Designing a nanobody against a Mesorhizobium DUF1127 protein

The target is a DUF1127 domain-containing protein from an unclassified Mesorhizobium, with the sequence: MLAIVREEQPAAPLRHERNPVMFDNLVSRARASMAKRRHYNRLIAEIENLSSRDLADLRADRSEMLYQIHKQIYG

The starting nanobody, numbered sequentially along its chain, is: QVQLQESGGGLVQAGGSLRLSCAASGNISRFRLFGWYRQAPGKEREFVAGITRQGATFYADSVKGRFTISRDNAKNTVYLQMNSLKPEDTAVYYCAVIGLRGGSSGSSDAYWGQGTQVTVSS

A model of the two together, with the target as the first chain:
Amino acid sequence: MLAIVREEQPAAPLRHERNPVMFDNLVSRARASMAKRRHYNRLIAEIENLSSRDLADLRADRSEMLYQIHKQIYG
Amino acid sequence: QVQLQESGGGLVQAGGSLRLSCAASGNISRFRLFGWYRQAPGKEREFVAGITRQGATFYADSVKGRFTISRDNAKNTVYLQMNSLKPEDTAVYYCAVIGLRGGSSGSSDAYWGQGTQVTVSS
Repeated sequence: MLAIVREEQPAAPLRHERNPVMFDNLVSRARASMAKRRHYNRLIAEIENLSSRDLADLRADRSEMLYQIHKQIYG
Repeated sequence: QVQLQESGGGLVQAGGSLRLSCAASGNISRFRLFGWYRQAPGKEREFVAGITRQGATFYADSVKGRFTISRDNAKNTVYLQMNSLKPEDTAVYYCAVIGLRGGSSGSSDAYWGQGTQVTVSS
């Protein structure tokens, strides 16, 4: 008994034609992500520049401060 | 040459709210953090909340979700909004400016206010 295996060829999507609005949305999301990374980098730089004496005065743990910043931005 | 003045403390029932203010005067342009600390009777002073020049905020675990630190740069004032207060929040609250740089001493400095009493009754 020969089963006819029919390979369905889906209708080919329009090749590489993109809705300009969809491309603009992708670019906008990429810019927002980069701006978010830049903001995060500014925040952690403040904490990384604290001296051991500064941390002692704060009664603070650098790693905990960096964790809280990451959570504030990305959490 | 930094002076800090806390205000807004008082007596409040559990579940209530208070807003603390800390007004800074003098040369604070190079600070690294404005902070709130508290000291309960018989305990060491502990960190409560802080805010940096770029606006990063930090909270002790015991106050997360209940307290909010904010800042008015034009007035050199930081605020601590304290909601859902508990008797264990009873303490003297101190404002601090931490990590000043570029002064004549050449080292980091911490400046403290005189404190404001917060009492939370059950």

All structures and binding effects described here are computed, not measured.

The first candidate, Gln54→Asp + Gly99→Lys, has lower predicted affinity than the starting design. Originally, Gln54 in the binder's CDR2 rests against target Glu46 and hydrogen-bonds to it through the backbone, while Gly99 in CDR3 only grazes target Asp54. The mutant cannot be placed reliably on the target. An aspartate beside Glu46 may be repelled, but either mutation could be responsible.

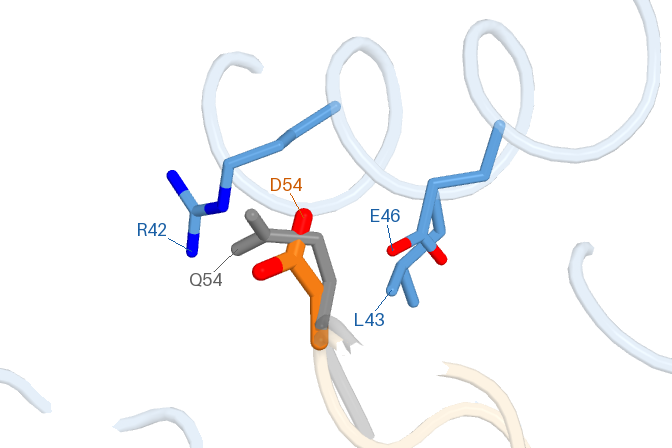
Gln54→Asp near target Arg42, Leu43 and Glu46, with the old side chain gray, the new one orange and target residues blue. Throughout, dashed lines are the polar contacts of just the one model drawn; the text follows the consensus of the predictions, so the two can differ.

One would expect the Arg32→Phe + Thr57→Gly variant to bind far more weakly than the starting design. Binder Arg32, in CDR1, lies against target Leu50 and forms a salt bridge with target Asp54, and the backbone of binder Thr57 bonds to target Gln72. Phenylalanine cannot supply the charge, and glycine may loosen CDR2. With no dependable model of the complex, both explanations remain tentative.

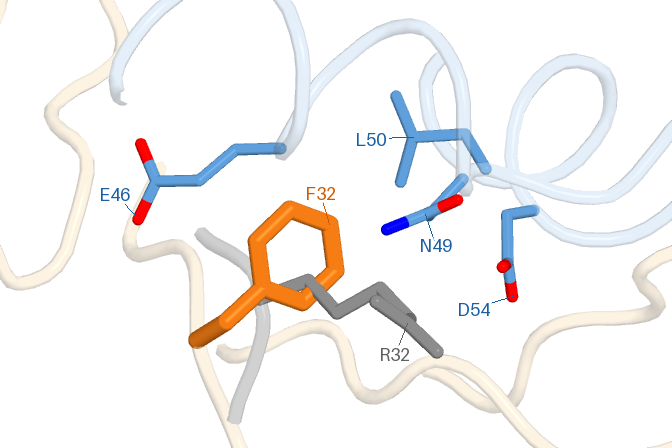
Arg32→Phe laid onto the earlier pose, with target Glu46, Asn49, Leu50 and Asp54.

The predicted effect of Ser107→Thr is neutral for binding. Neither side chain at this CDR3 position keeps steady contact with the target, so the added methyl group probably has little to act on.

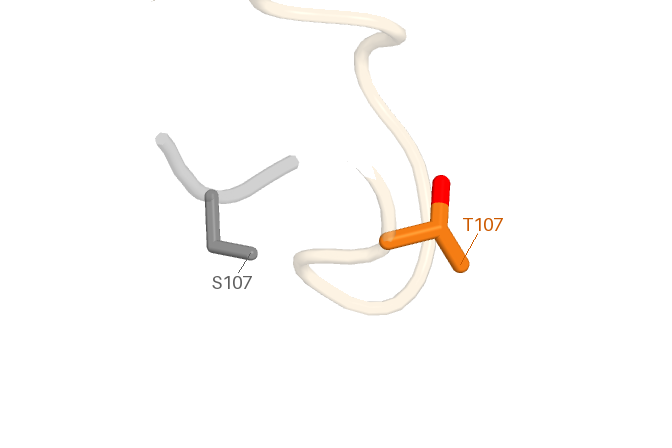
Ser107→Thr, with the old binder laid onto the new pose and no target residue close enough to draw.

Arg53→Ala, within the binder's CDR2, likewise has a neutral influence on predicted binding. This position hydrogen-bonds to target Glu46 through its backbone, which alanine does equally well. Elsewhere, binder Thr57 gains a hydrogen bond to target Gln72, and binder Arg45 no longer sits near the like charge of target Arg59, without net benefit. The long side chain at 53 appears dispensable.

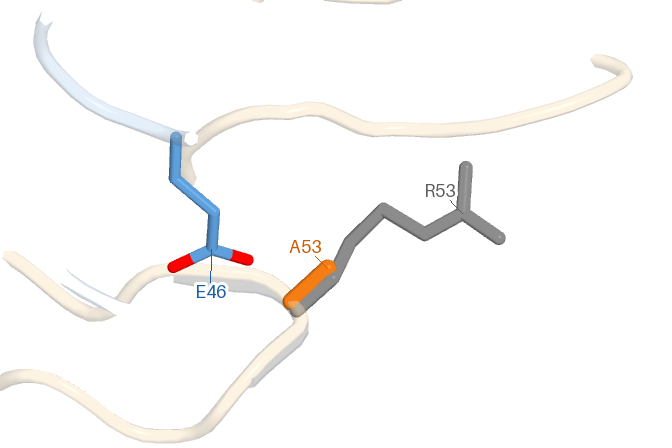
Arg53→Ala beside target Glu46.

For Leu33→Glu, computed affinity is far lower than for the starting design. The CDR1 leucine sits against target Leu58, and the glutamate variant finds no convincing binding arrangement. A likely reason is that a carboxylate pressed against a hydrocarbon surface gives up water and gets no polar partner in return.

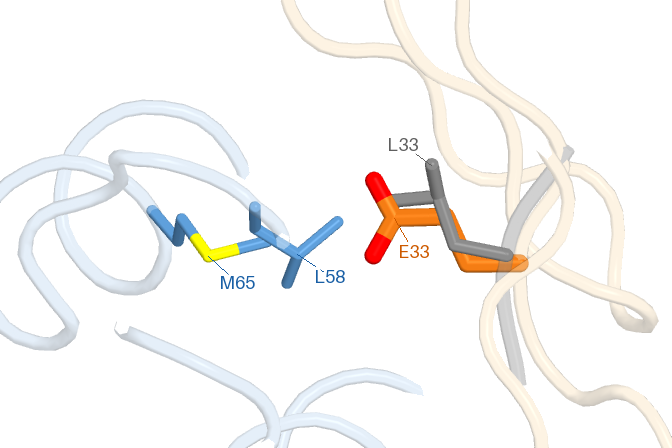
Leu33→Glu laid onto the earlier pose, with target Leu58 and Met65.

The Gln54→Arg variant is expected to bind about as tightly as the starting design. Arginine keeps the packing and backbone bond with target Glu46 and also leans on target Arg42, while binder Thr57 gains a hydrogen bond to target Gln72. The extra contact brings two positive charges together, which may cancel its benefit.

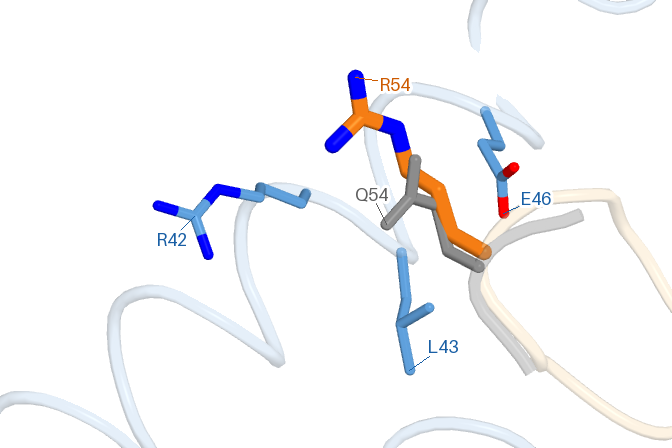
Gln54→Arg among target Arg42, Leu43 and Glu46.

The modelled effect of Arg32→Gln + Arg101→Pro is unfavorable, and the variant's position on the target is uncertain. Glutamine is polar but cannot replace the salt bridge from binder Arg32 to target Asp54. Binder Arg101 has no lasting target contact, although proline could reshape CDR3, so the loss cannot be assigned to position 32 alone.

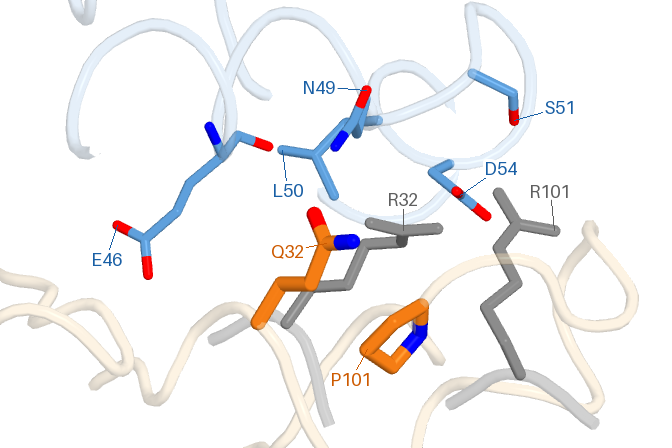
Arg32→Gln + Arg101→Pro, with target Glu46, Asn49, Leu50, Ser51 and Asp54.

Together, Tyr59→Trp + Ser107→Thr have little influence on predicted binding. Binder residue 59, in CDR2, bonds to target Gln68 through its backbone with either ring, and Thr107 merely brushes target Arg53. Binder Glu44 replaces Arg45 near target Arg59, forming a salt bridge, and binder Thr57 adds a hydrogen bond to target Gln72. New polar contacts in a model evidently need not mean an improvement.

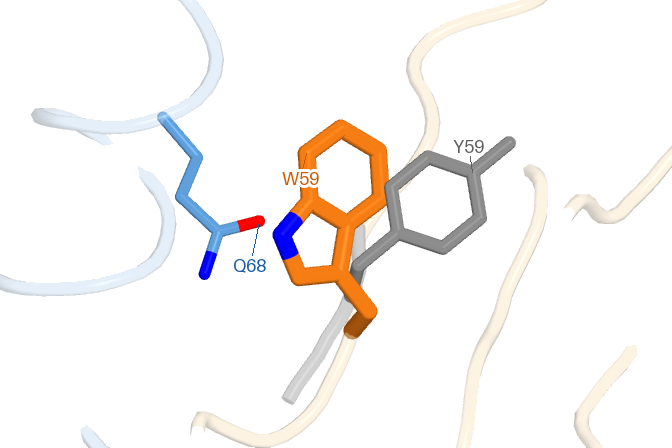
Tyr59→Trp beside target Gln68.

Predicted affinity for Thr52→Asn + Arg101→Thr is far below that of the starting design, and no trustworthy complex emerges. Binder Thr52, in CDR2, both hydrogen-bonds to and nestles against target Glu46, whereas Arg101 makes no steady contact. Asparagine can also donate a hydrogen bond, but its different reach may spoil a close fit. Thr52 is the more obvious suspect, though neither mutation is tested alone.

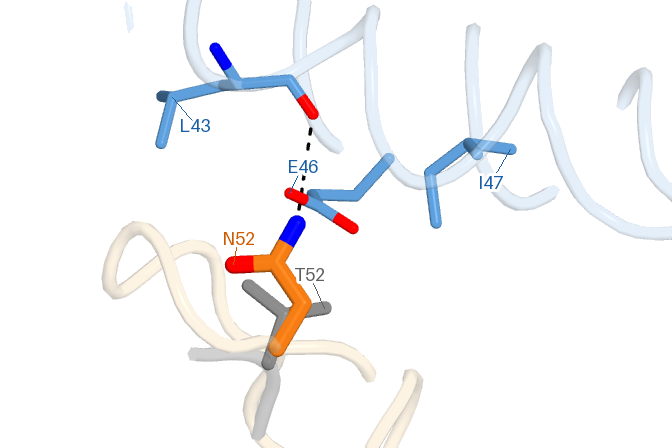
Thr52→Asn near target Leu43, Glu46 and Ile47.

One would expect Thr57→Ile to bind about as tightly as the starting design. The backbone hydrogen bond to target Gln72 survives, and isoleucine adds no new contact. The threonine hydroxyl therefore seems unnecessary.

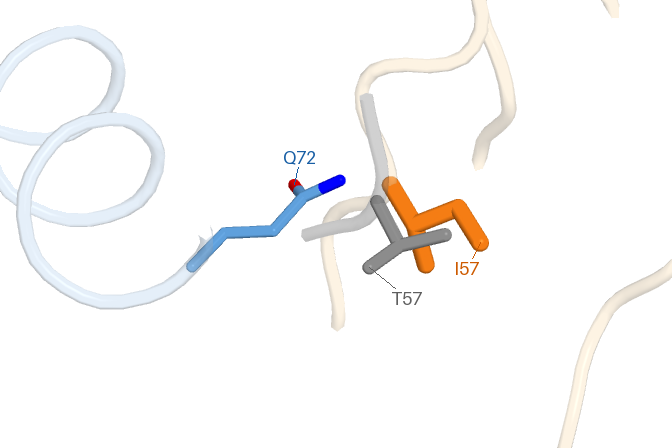
Thr57→Ile beside target Gln72.

The computed effect of Leu33→Ile is favorable for binding. Like leucine, isoleucine lies against target Leu58, preserving the nonpolar character that glutamate lacks. Its branch nearer the backbone may fit better, but the contacts do not settle this. A salt bridge from binder Glu44 to target Arg59 appears, as it does in an earlier neutral candidate. This variant becomes the best design so far.

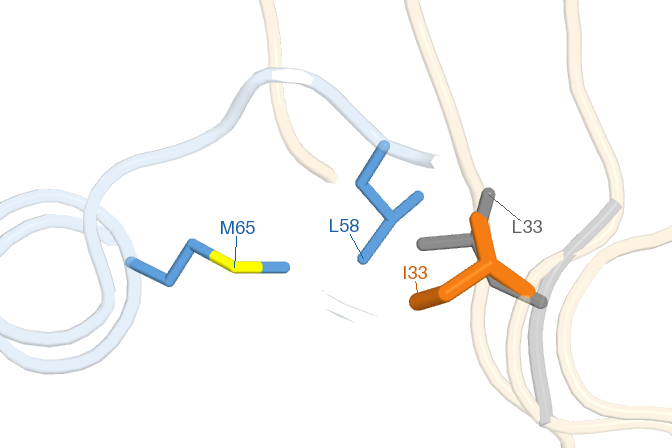
Leu33→Ile near target Leu58 and Met65.

Added to that design, Gln54→Leu + Thr57→Leu in CDR2 are predicted to favor binding. Binder Gln54 touches target Arg42, Leu43 and Glu46 in this background; leucine gives up Leu43 but keeps the others, including the backbone bond to Glu46. Binder Leu57 retains its backbone bond to target Gln72 and now also packs against it. The leucines may cover the hydrocarbon stems of these polar residues, though their separate contributions are unknown. Both are carried forward.

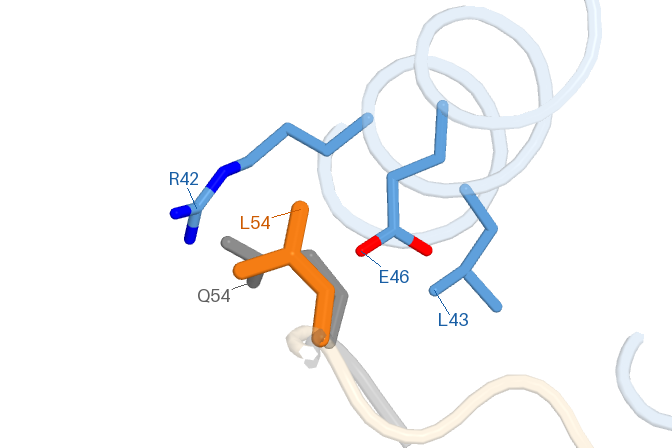
Gln54→Leu among target Arg42, Leu43 and Glu46.

The Arg53→Lys + Ile98→Leu variant has higher predicted affinity than the best design so far. Lysine preserves the backbone bond to target Glu46. In CDR3, Leu98 keeps isoleucine's contact with target Leu58 and extends to target Asp54, while binder Ile33 loses touch with Leu58. Since position 53 tolerates even alanine, a better fit at 98 is plausible, but it is not isolated. Both mutations are kept.

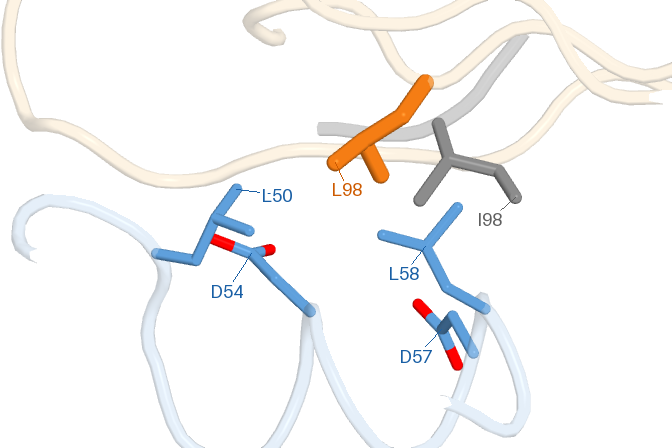
Ile98→Leu with target Leu50, Asp54, Asp57 and Leu58.

Arg32→Leu is expected to bind more weakly than the best design so far. Here binder Arg32 hydrogen-bonds to the backbone of target Asn49 and pairs with target Asp54. Leucine trades both interactions for packing on target Leu50. This single mutation suggests that nonpolar contact cannot make up for arginine's charge and hydrogen bonding, in agreement with the candidates carrying phenylalanine or glutamine here.

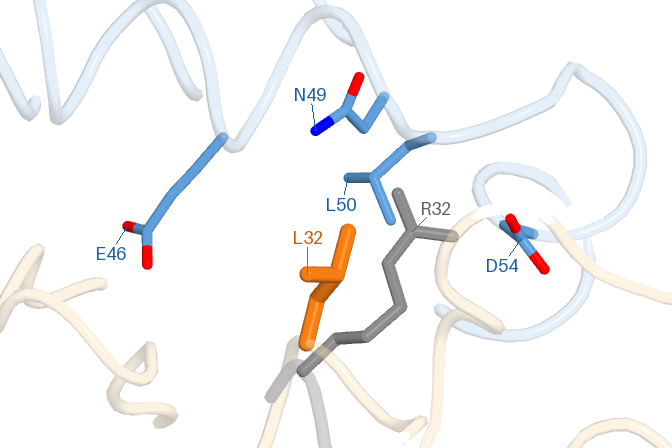
Arg32→Leu with target Glu46, Asn49, Leu50 and Asp54.

The modelled effect of Gly55→Asp + Leu57→Tyr is neutral. Both CDR2 positions keep their backbone bonds to target Gln72, and tyrosine rests on that residue as leucine does. The salt bridge from binder Glu44 to target Arg59 shows up again without an overall gain. Bonds made by the main chain probably leave some freedom in the side chains, and the pair is not adopted.

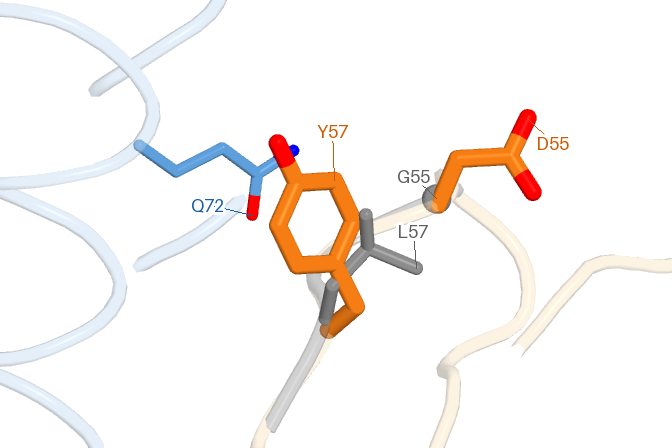
Gly55→Asp + Leu57→Tyr beside target Gln72.

Leu54→His, within CDR2, has a neutral influence on predicted binding. Histidine reproduces leucine's packing on target Arg42 and Glu46 and its backbone bond to Glu46. The site thus seems to accept a sizeable side chain whether or not it is strictly hydrophobic. Leucine stays.

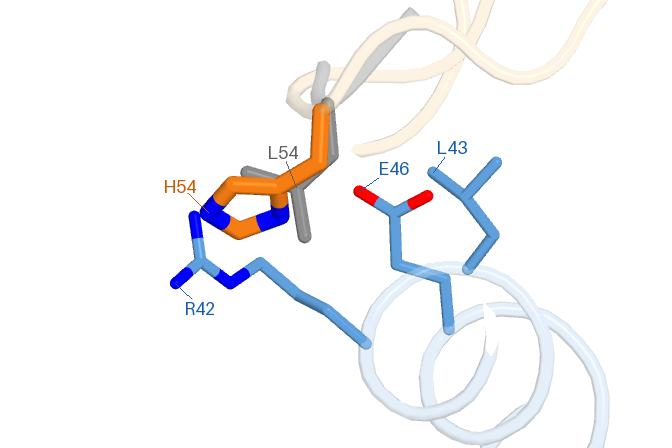
Leu54→His among target Arg42, Leu43 and Glu46.

For Ala110→Ile, computed affinity is higher than for the best design so far. The CDR3 alanine touches only target Asp57, while isoleucine also reaches target Leu58. The larger side chain probably buries more of this leucine, which binder Tyr37 and Leu98 already contact. The mutation is carried forward.

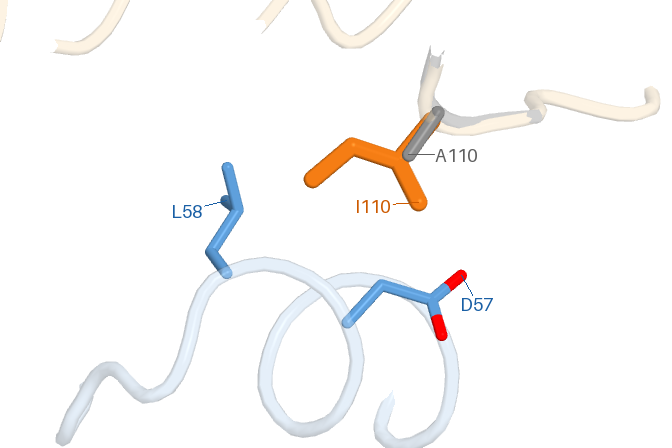
Ala110→Ile against target Asp57 and Leu58.

One would expect Ala56→Ser + Ile110→Ser to bind far more weakly than the best design so far. In CDR2, binder Ala56 touches target Leu43 and Ile69, but serine keeps only Ile69. Ser110 holds on to neither target Asp57 nor Leu58. Binder Leu54 picks up Leu43, yet Tyr37 loses its packing on target Arg59, Gly55 its backbone bond to target Gln72, and Leu57 its packing on Gln72. Small polar residues at two nonpolar contacts seem to loosen the wider interface, though the share of each is unknown.

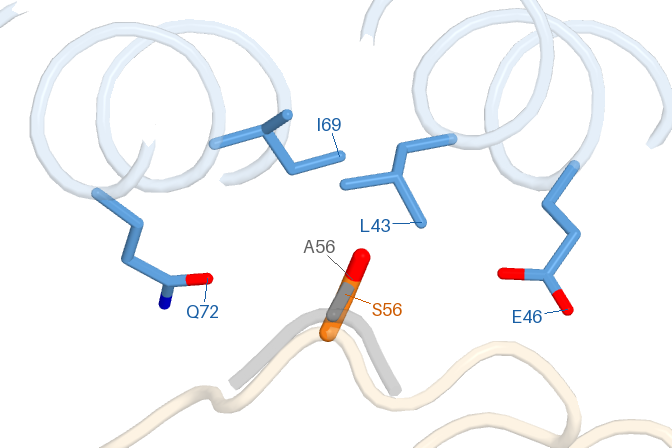
Ala56→Ser with target Leu43, Glu46, Ile69 and Gln72.

The predicted effect of Ser105→Pro + Ile110→Leu is neutral for binding. Binder position 105, in CDR3, has no steady target contact with either residue. Leu110 stays against target Asp57 but no longer reaches Leu58. Unless proline compensates, this suggests that nonpolar bulk at 110 matters more than that particular contact. The pair is not adopted.

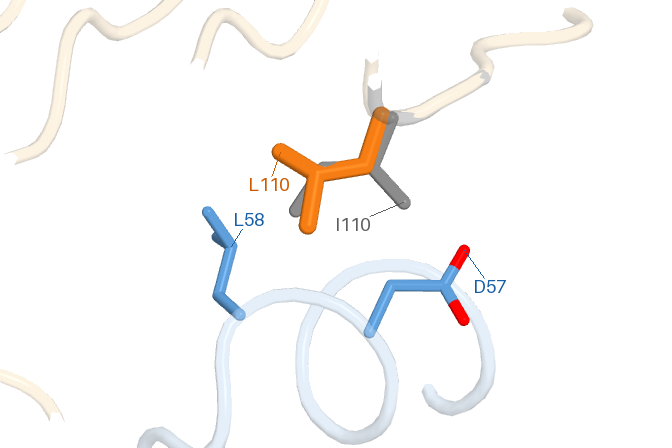
Ile110→Leu near target Asp57 and Leu58.

The best design overall carries Leu33→Ile + Arg53→Lys + Gln54→Leu + Thr57→Leu + Ile98→Leu + Ala110→Ile. It has a confidently modelled interface and is predicted to bind far better than the starting design. Its sequence is: QVQLQESGGGLVQAGGSLRLSCAASGNISRFRIFGWYRQAPGKEREFVAGITKLGALFYADSVKGRFTISRDNAKNTVYLQMNSLKPEDTAVYYCAVLGLRGGSSGSSDIYWGQGTQVTVSS

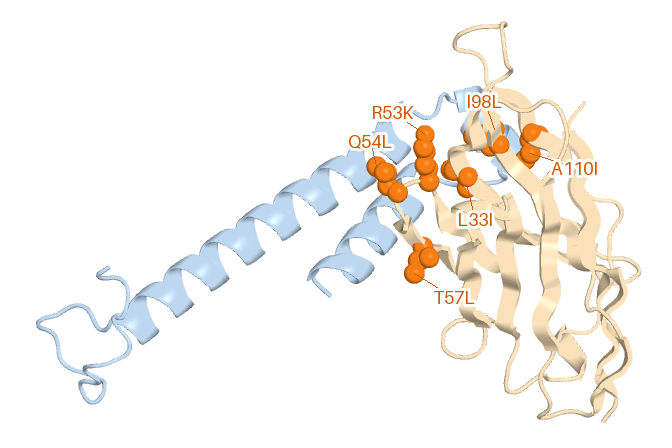
The final complex, with the target pale blue, the binder pale orange and the side chains that differ from the start as orange spheres.

For this target, the predictions favor a binder that surrounds target Leu58 with nonpolar side chains: isoleucine at 33, leucine at 98, and isoleucine or leucine at 110. Framework Tyr37 joins them and hydrogen-bonds to the Leu58 backbone. Beside this cluster, binder Arg32 is best kept for its bonds to target Asp54 and Asn49. Binder Asp109 also pairs with target Arg53 in the final model, although that contact is untested.

In CDR2, the predictions favor keeping Thr52 against target Glu46 and Ala56 against target Leu43 and Ile69. Phe58, never mutated, covers target Ile47, Met65, Gln68 and Ile69. Positions 53, 54, 55, 57 and 59 bond through their backbones to target Glu46, Gln72 or Gln68 and accept varied side chains, with leucines at 54 and 57 favored as a pair. The clearest things to avoid are an acidic residue at 33 and the loss of arginine at 32. On the weaker evidence of paired mutations, the predictions also argue against asparagine at 52, aspartate at 54, glycine at 57, and serine at 56 and 110.